A binder for this DUF6036 domain-containing protein from Planctomycetota faces a site of mixed chemistry. Nonpolar side chains lie among acidic and basic ones, on a surface built from loops, strands and a little helix. Covering nonpolar surface is generally favorable, but each polar group covered along with it gives up water and needs a partner in return.

Target sequence: MFYEEIIRKLNNAGVRYAIVGGVAVNLHGHIRMTADLDIVLELEDNNLAKAITTLRESGFSCKIPVDPMGLADSNTRNDWIKNKNMKALNFYRDTEEVDLVVDSPVKYEEAEKTIFAVKDISYPVVSKEDLIKMKEVTNRDHDKDDIRKLKILIDIELDNK

Starting minibinder, 63 residues: SREALFQRFKRVNKDFFEDKGYTNILDDAGKRKAFEEFLERRAAAGEPVNEDAPDEQLSPAPQ

The predicted pose of the binder on its target:
Amino acid sequence: MFYEEIIRKLNNAGVRYAIVGGVAVNLHGHIRMTADLDIVLELEDNNLAKAITTLRESGFSCKIPVDPMGLADSNTRNDWIKNKNMKALNFYRDTEEVDLVVDSPVKYEEAEKTIFAVKDISYPVVSKEDLIKMKEVTNRDHDKDDIRKLKILIDIELDNK
Amino acid sequence: SREALFQRFKRVNKDFFEDKGYTNILDDAGKRKAFEEFLERRAAAGEPVNEDAPDEQLSPAPQ
Repeated sequence: MFYEEIIRKLNNAGVRYAIVGGVAVNLHGHIRMTADLDIVLELEDNNLAKAITTLRESGFSCKIPVDPMGLADSNTRNDWIKNKNMKALNFYRDTEEVDLVVDSPVKYEEAEKTIFAVKDISYPVVSKEDLIKMKEVTNRDHDKDDIRKLKILIDIELDNK
Repeated sequence: SREALFQRFKRVNKDFFEDKGYTNILDDAGKRKAFEEFLERRAAAGEPVNEDAPDEQLSPAPQ
């Protein structure tokens, strides 16, 4: 399952988030691959508490021995991100993984989003342009491939206008 | 030994800890707790990790 259940639950809970990473690239380019789900979120106590509660109620557990609700406390969140350089908090259920990306080069509030409707589910996805910005910071070999693909897709869209 | 397995676990998962930014959040005791919880999960799933297990069994996530 392509995290359909968890996306549906996040949407139903009113979590403010958008899909990034490999799944976002697939949705923009229709490339099918099994990948971990990466999301950026509004870094606000209520929003993060809703996201973490949704994951826990869906059977996801935190991969490291911290209380994930620490992200929903602004003092703890700021300590983890600013003083201790946390980049993401990783959750798992069986073979399924979800990362809450907390130190993104493009913040949720600033990111342009596209909604993909697949069946009866809305997938909020960060724009191709903002994904490129994010991947240019990490710039791994696999990120370079994704950047190239995303630029091609952007060029196709411009030519069709 | 279990200690040797823990040192291998840390080595195998070094990139994971660095990529997620856990290096300053988890000291050695925290990494040991993550290791202990990993072993418990594998045992609960009926797939315990032996002290001579290959490195690919020490990753908590598929690569």

The structures and all effects on binding come from a structure prediction model, so they are presumably sensible estimates but are not measurements.

## Threonine at position 22

The binder mutation p.Tyr22Thr is predicted to be deleterious relative to the starting design. It keeps a hydroxyl at this loop position but gives up the aromatic ring and much of the reach. Neither design can be placed reliably on the target, so no particular contact can be blamed.

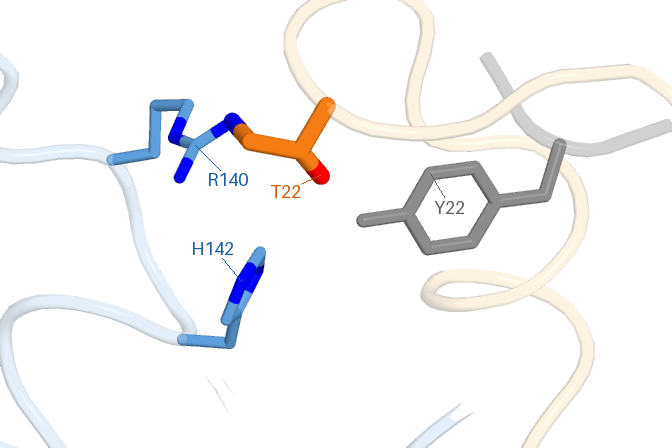
The p.Tyr22Thr site near target Arg140 and His142, with the old binder laid onto the new pose, the old side chain gray, the new one orange and target residues blue. Only one of the repeated predictions is pictured each time, with dashes for its possible hydrogen bonds; some don't hold up in repeat predictions, and the text doesn't count them.

## Threonine at position 20

With p.Lys20Thr, in the binder's first helix, the design ranks worse than the start. A long, positively charged side chain becomes a short, branched one that is less suited to helices. Either difference could matter, but the binding mode is too uncertain to tell.

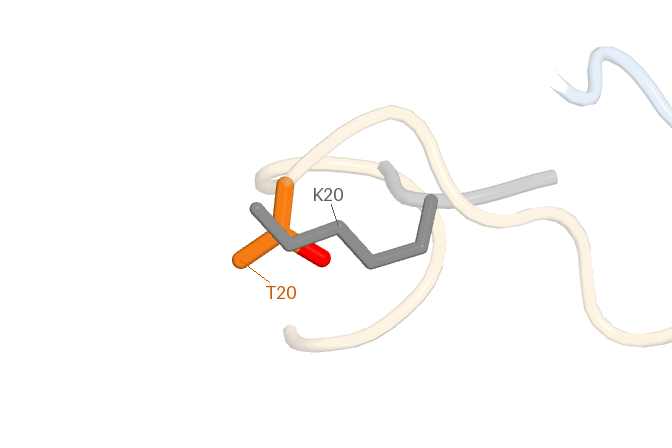
The p.Lys20Thr site, with the old binder laid onto the new pose and no target residue close enough to draw.

## Glutamine at position 21

Predicted binding is reduced by p.Gly21Gln, and the start remains the current lead. Glycine allows backbone angles and close approaches that other residues resist, and this binder loop may need that freedom. There is no dependable model of either complex to confirm it.

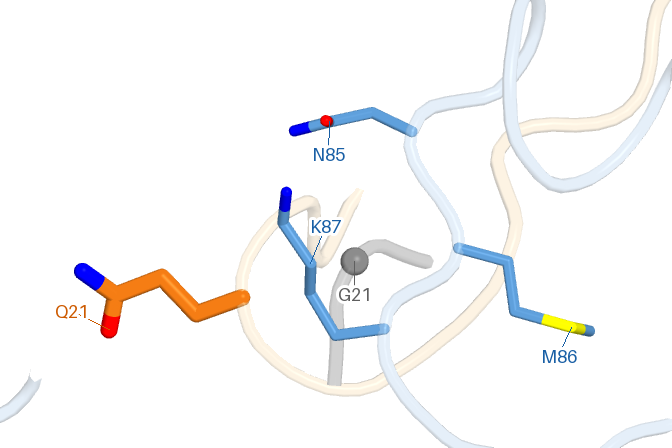
The p.Gly21Gln site beside target Asn85, Met86 and Lys87.

## Valine at position 22

The p.Tyr22Val mutant is predicted to bind worse than the start. Valine resembles threonine in shape but is wholly nonpolar, so a small branched residue seems a poor substitute for tyrosine whatever its polarity. The contacts again remain unresolved.

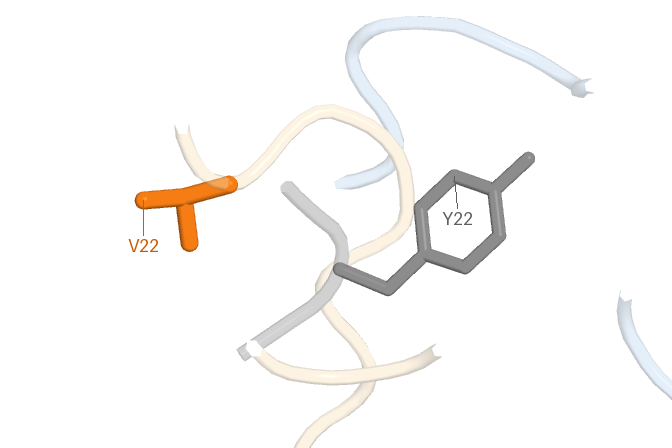
The p.Tyr22Val site, with the old binder superimposed on the new pose and no target residue within drawing range.

## Proline at position 33

In the binder's second helix, p.Lys33Pro brings a predicted loss against the start. Proline lacks the amide hydrogen used in helical hydrogen bonding, so a disturbed helix is a plausible cause. Without a trustworthy pose, that cannot be separated from the removal of the lysine side chain.

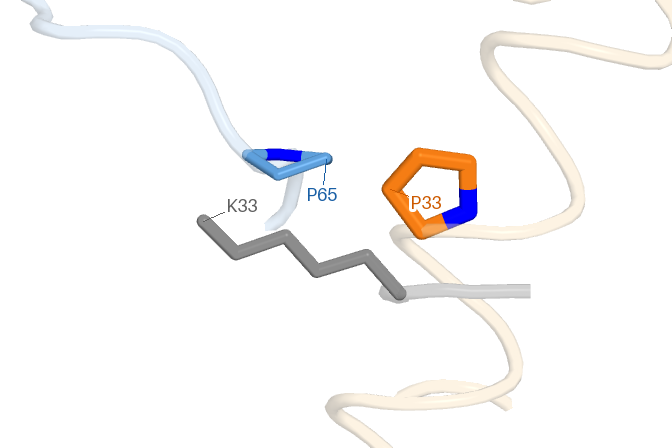
The p.Lys33Pro site next to target Pro65.

## Methionine at position 37

The p.Glu37Met mutant is predicted to bind better than the start and becomes the current lead. Where the glutamate version has no settled placement, this one docks with Met37, on the second helix, lying against target Ile64 and Pro65.

Those target loop residues offer hydrocarbon surface, against which a carboxylate would lose water without gaining a partner. A flexible, nonpolar methionine can cover them at little cost, which probably helps to anchor the binder.

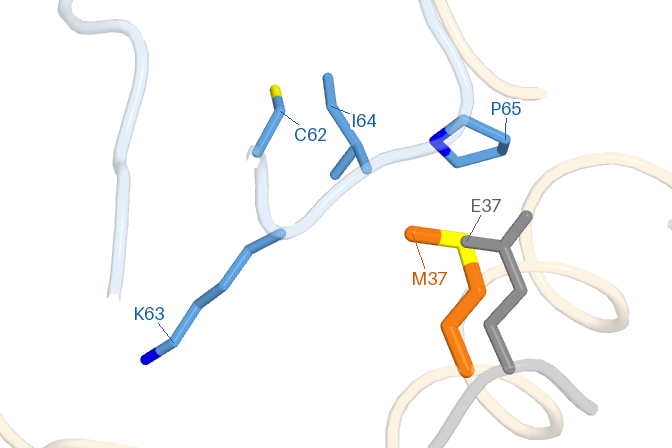
The p.Glu37Met site with target Cys62, Lys63, Ile64 and Pro65.

## Phenylalanine at position 22

Added to the Met37 design, p.Tyr22Phe ranks worse. In the current lead, binder Tyr22 rests against target Ile64, Met86 and Ala88 and forms hydrogen bonds to the backbone of Ala88 and Asn90. With phenylalanine, the complex is no longer well defined. Only the hydroxyl has been removed, which suggests that its bonds to the target strand fix the loop in a way the ring alone cannot.

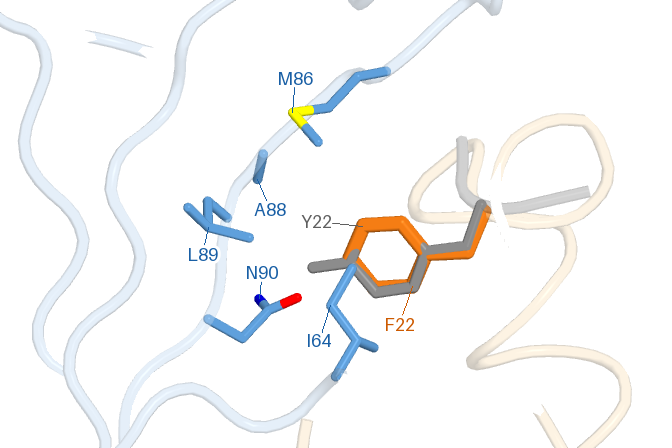
The p.Tyr22Phe site among target Ile64, Met86, Ala88, Leu89 and Asn90.

## Leucine at position 60

A large predicted gain follows from p.Pro60Leu, in the loop near the binder's C-terminus, and it joins Met37 in the current lead. Pro60 lies against target Lys63, and Leu60 keeps that contact while adding a hydrogen bond to it from the binder backbone. Elsewhere, binder Ile25 now meets target Trp80, and binder Pro62 meets target Glu97.

Replacing proline frees the backbone and restores an amide hydrogen, which may let the tail settle along the target. Leucine is also well suited to the hydrocarbon stem of a lysine.

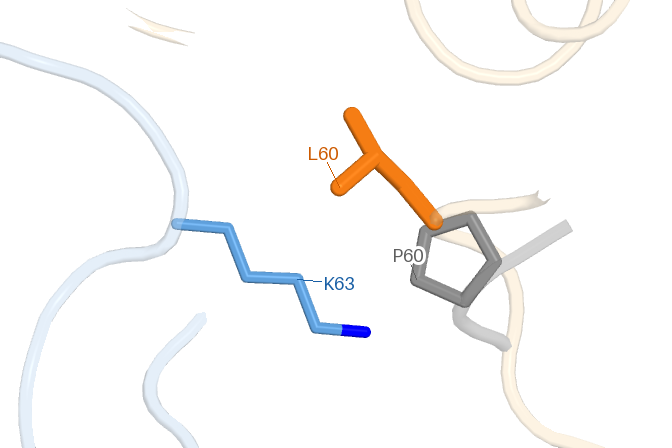
The p.Pro60Leu site beside target Lys63.

## Leucine at position 21

The p.Gly21Leu mutant ranks far worse than the current lead. Binder Gly21 only grazes the target stretch from Lys84 to Lys87, yet with leucine the binder has no reliable placement. Since glutamine is also unfavorable here, the position probably lacks room for a side chain or needs a backbone shape peculiar to glycine. A residue with little contact is not necessarily free to change.

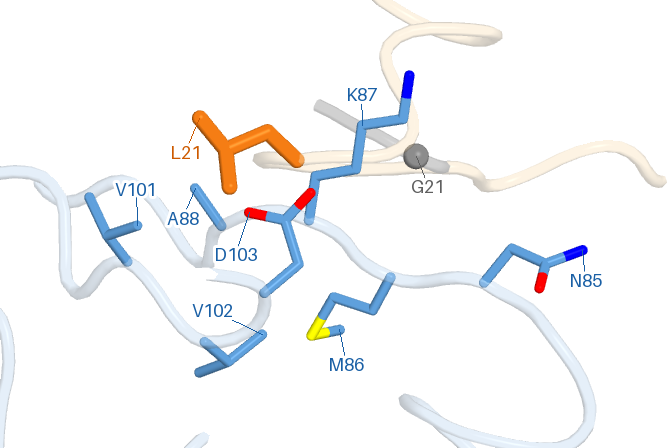
The p.Gly21Leu mutant laid onto the earlier design's pose, near target Asn85 to Ala88 and Val101 to Asp103.

## Serine at position 22

Predicted binding is sharply reduced by p.Tyr22Ser. In the current lead, the tyrosine contacts target Ile64 and Met86 and forms hydrogen bonds with the backbone of Ala88 and Asn90 and with the Asn90 side chain. The serine mutant cannot be docked with confidence. Its hydroxyl presumably falls short of the strand, and there is no ring to cover the nonpolar residues on the way.

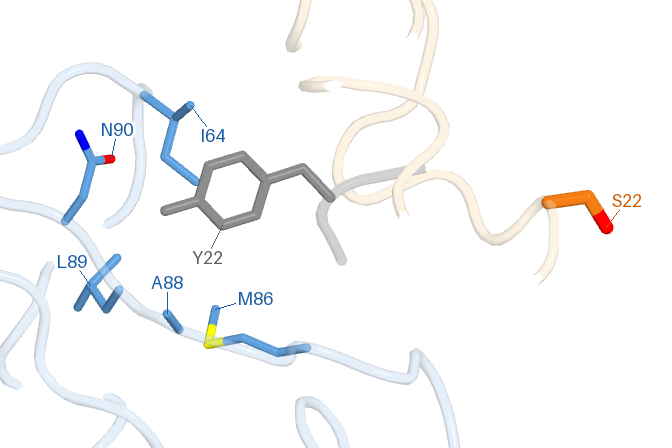
The p.Tyr22Ser mutant laid onto the earlier design's pose, with target Ile64, Met86, Ala88, Leu89 and Asn90.

## Tyrosine at position 37

The mutation p.Met37Tyr is predicted to be strongly deleterious, so methionine stays. Its fit against target Ile64 and Pro65 gives way to glancing contact with Cys62 and Lys63, and binder Ile25 loses target Trp80. A rigid ring apparently cannot follow the surface as methionine does, and the distant loss suggests that the binder shifts as a result.

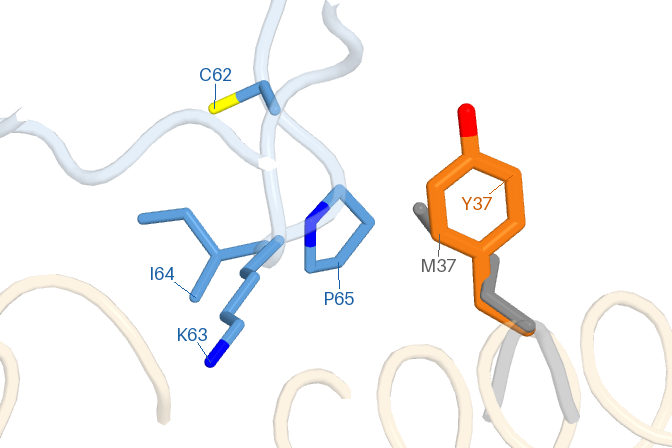
The p.Met37Tyr site facing target Cys62, Lys63, Ile64 and Pro65.

## Phenylalanine at position 25

With p.Ile25Phe, predicted binding is improved, and the mutation is carried forward alongside Met37 and Leu60. In the binder's loop, Ile25 touches target Trp80, Lys84 and Met86. Phe25 retains these, extends to Ile64 and Val66, and makes a main-chain hydrogen bond with the backbone of Lys84.

The larger ring seems to bridge the nonpolar surfaces of a target loop and helix. Other contacts adjust too: binder Lys20 settles against target Asp99 and binder Ala34 against target Ile64, while binder Tyr22 parts from target Met86.

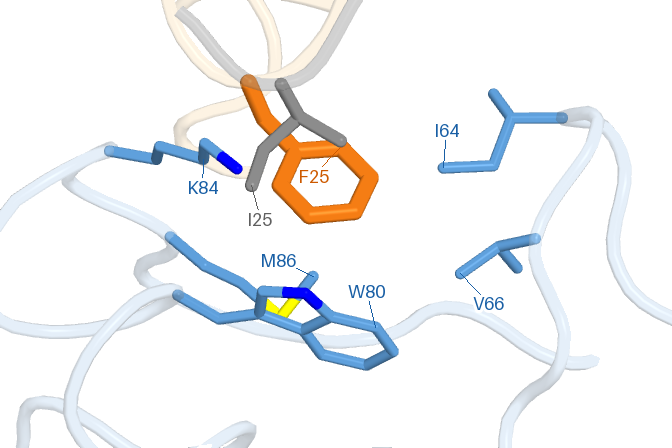
The p.Ile25Phe site among target Ile64, Val66, Trp80, Lys84 and Met86.

## Aspartate at position 24

The loop mutation p.Asn24Asp is predicted to be neutral and is not retained. Asn24 skims target Lys84 and Asn85, whereas Asp24 forms a hydrogen bond to Asn85. The new bond may merely repay the cost of drawing water away from a carboxylate.

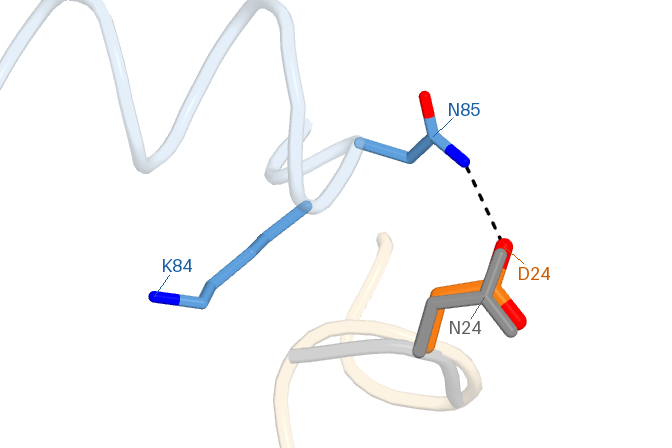
The p.Asn24Asp site near target Lys84 and Asn85.

## Arginine at position 33

The p.Lys33Arg mutant ranks about level with the current lead, which keeps its lysine. Both side chains lean on target Pro65 from the second helix. Each offers a long aliphatic stem and suits a helix, which may explain why this exchange is tolerated when proline is not.

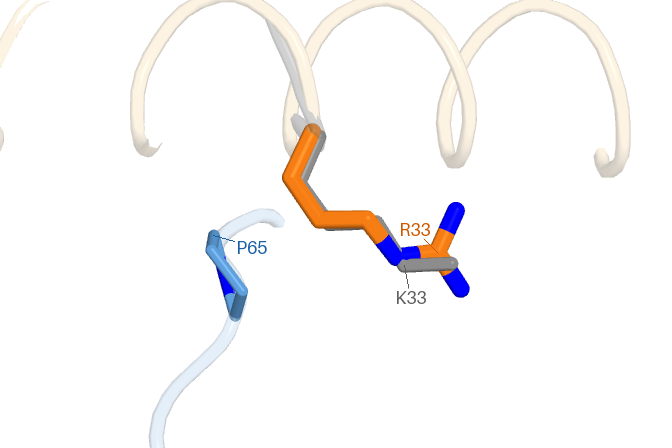
The p.Lys33Arg site alongside target Pro65.

## Arginine at position 20

Predicted binding is essentially unchanged by p.Lys20Arg, and Lys20 stays. Either residue forms salt bridges with target Asp36 and Asp99, pairs its backbone with that of Lys87 and Ala88, and touches Asn90. Arginine trades close packing with Asp99 for Ala88, and binder Tyr22 gains contact with target Leu89. A positive charge on a long side chain, which threonine lacks, appears to be the important feature.

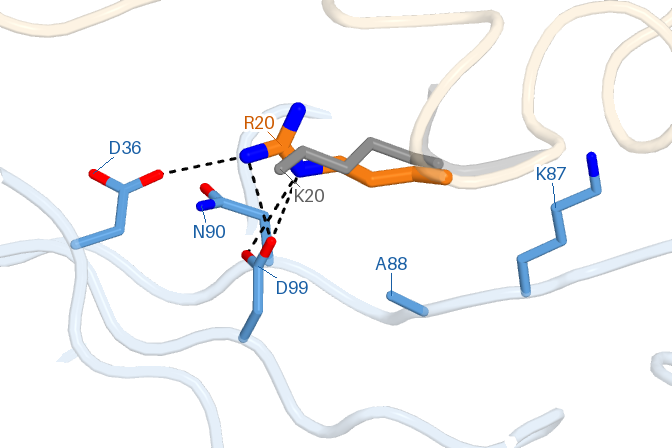
The p.Lys20Arg site with target Asp36, Lys87, Ala88, Asn90 and Asp99.

## Glutamine at position 60

The p.Leu60Gln mutant is predicted to bind worse than the current lead. Glutamine preserves both the backbone hydrogen bond and the packing with target Lys63, so the contacts do not explain the difference. Leucine's advantage over both proline and glutamine may lie in combining an unconstrained backbone with a nonpolar side chain.

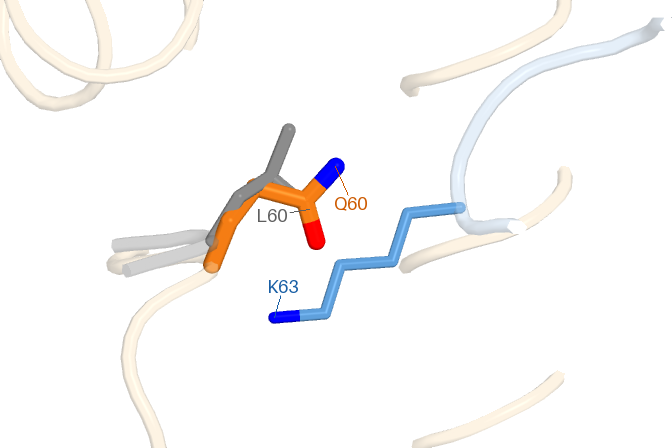
The p.Leu60Gln site next to target Lys63.

## Phenylalanine at position 30

A large predicted loss accompanies p.Gly30Phe, in the second helix. Like glycine, the ring only brushes target Pro65, but the surrounding interface changes. Binder Phe25 loses its backbone bond to target Lys84, binder Leu26 leaves target Pro65, and binder Ala34 leaves target Ile64.

New contacts of binder Phe16 with target Lys63 and binder Tyr22 with target Met86 evidently do not compensate. The added bulk probably displaces the helix and the preceding loop.

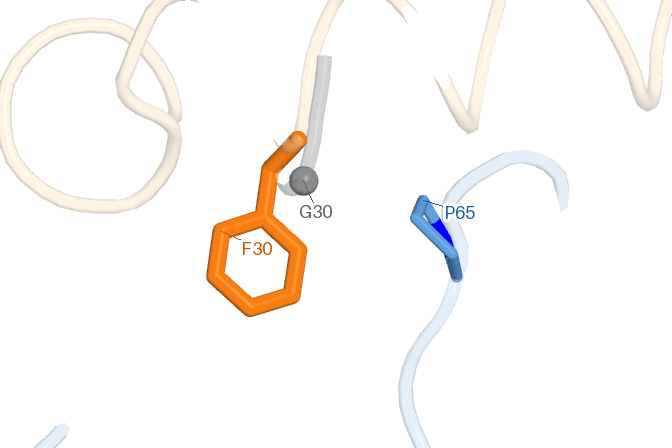
The p.Gly30Phe site close to target Pro65.

## The resulting design

The best design of the series combines p.Glu37Met, p.Pro60Leu and p.Ile25Phe. It is predicted to bind far better than the start, and its interface is modelled with confidence.

Final sequence: SREALFQRFKRVNKDFFEDKGYTNFLDDAGKRKAFEMFLERRAAAGEPVNEDAPDEQLSLAPQ

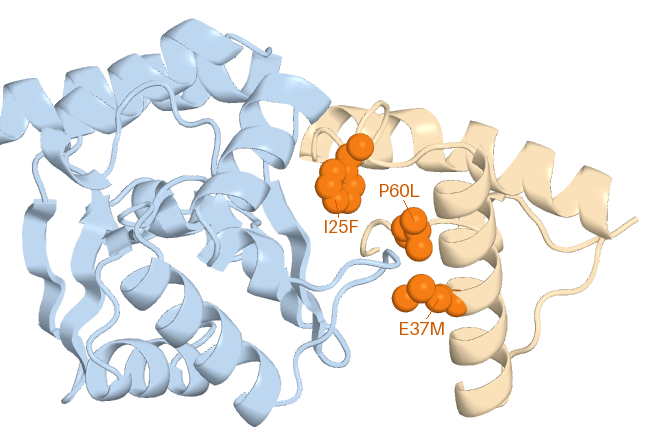
The whole final complex, with the target pale blue, the binder pale orange and the side chains changed by p.Ile25Phe, p.Glu37Met and p.Pro60Leu as orange spheres.

## What this target asks of a binder

The predictions favor a closely fitted nonpolar cover for target Ile64 and Pro65, extending toward Val66, Trp80 and Met86. On the binder, this means a flexible methionine at position 37 and a phenylalanine at 25, supported by Leu26, Ala34 and either lysine or arginine at 33. In the tail, they favor leucine at 60, with its backbone bonded to target Lys63.

Beside this patch, the predictions favor well-placed polar groups. Binder position 22 calls for tyrosine, whose ring meets target Ile64 while its hydroxyl reaches the backbone of Asn90. Position 20 calls for lysine or arginine to pair with target Asp36 and Asp99. The modelled interface also joins binder Phe16 to target Asn90, Asp19 to target Arg140, Arg41 to target Lys63 and Tyr92, and Pro62 to target Glu97. No mutant tests those binder residues, and Asp19 also lies near the like charge of target Asp99.

The predictions disfavor larger residues in place of binder Gly21 and Gly30, removal of the ring or hydroxyl of Tyr22, threonine at 20, glutamate or tyrosine at 37, proline at 33, and proline or glutamine at 60. An added hydrogen bond at position 24 brings no predicted benefit, and extra bulk is favored only where the target offers a surface that fits it.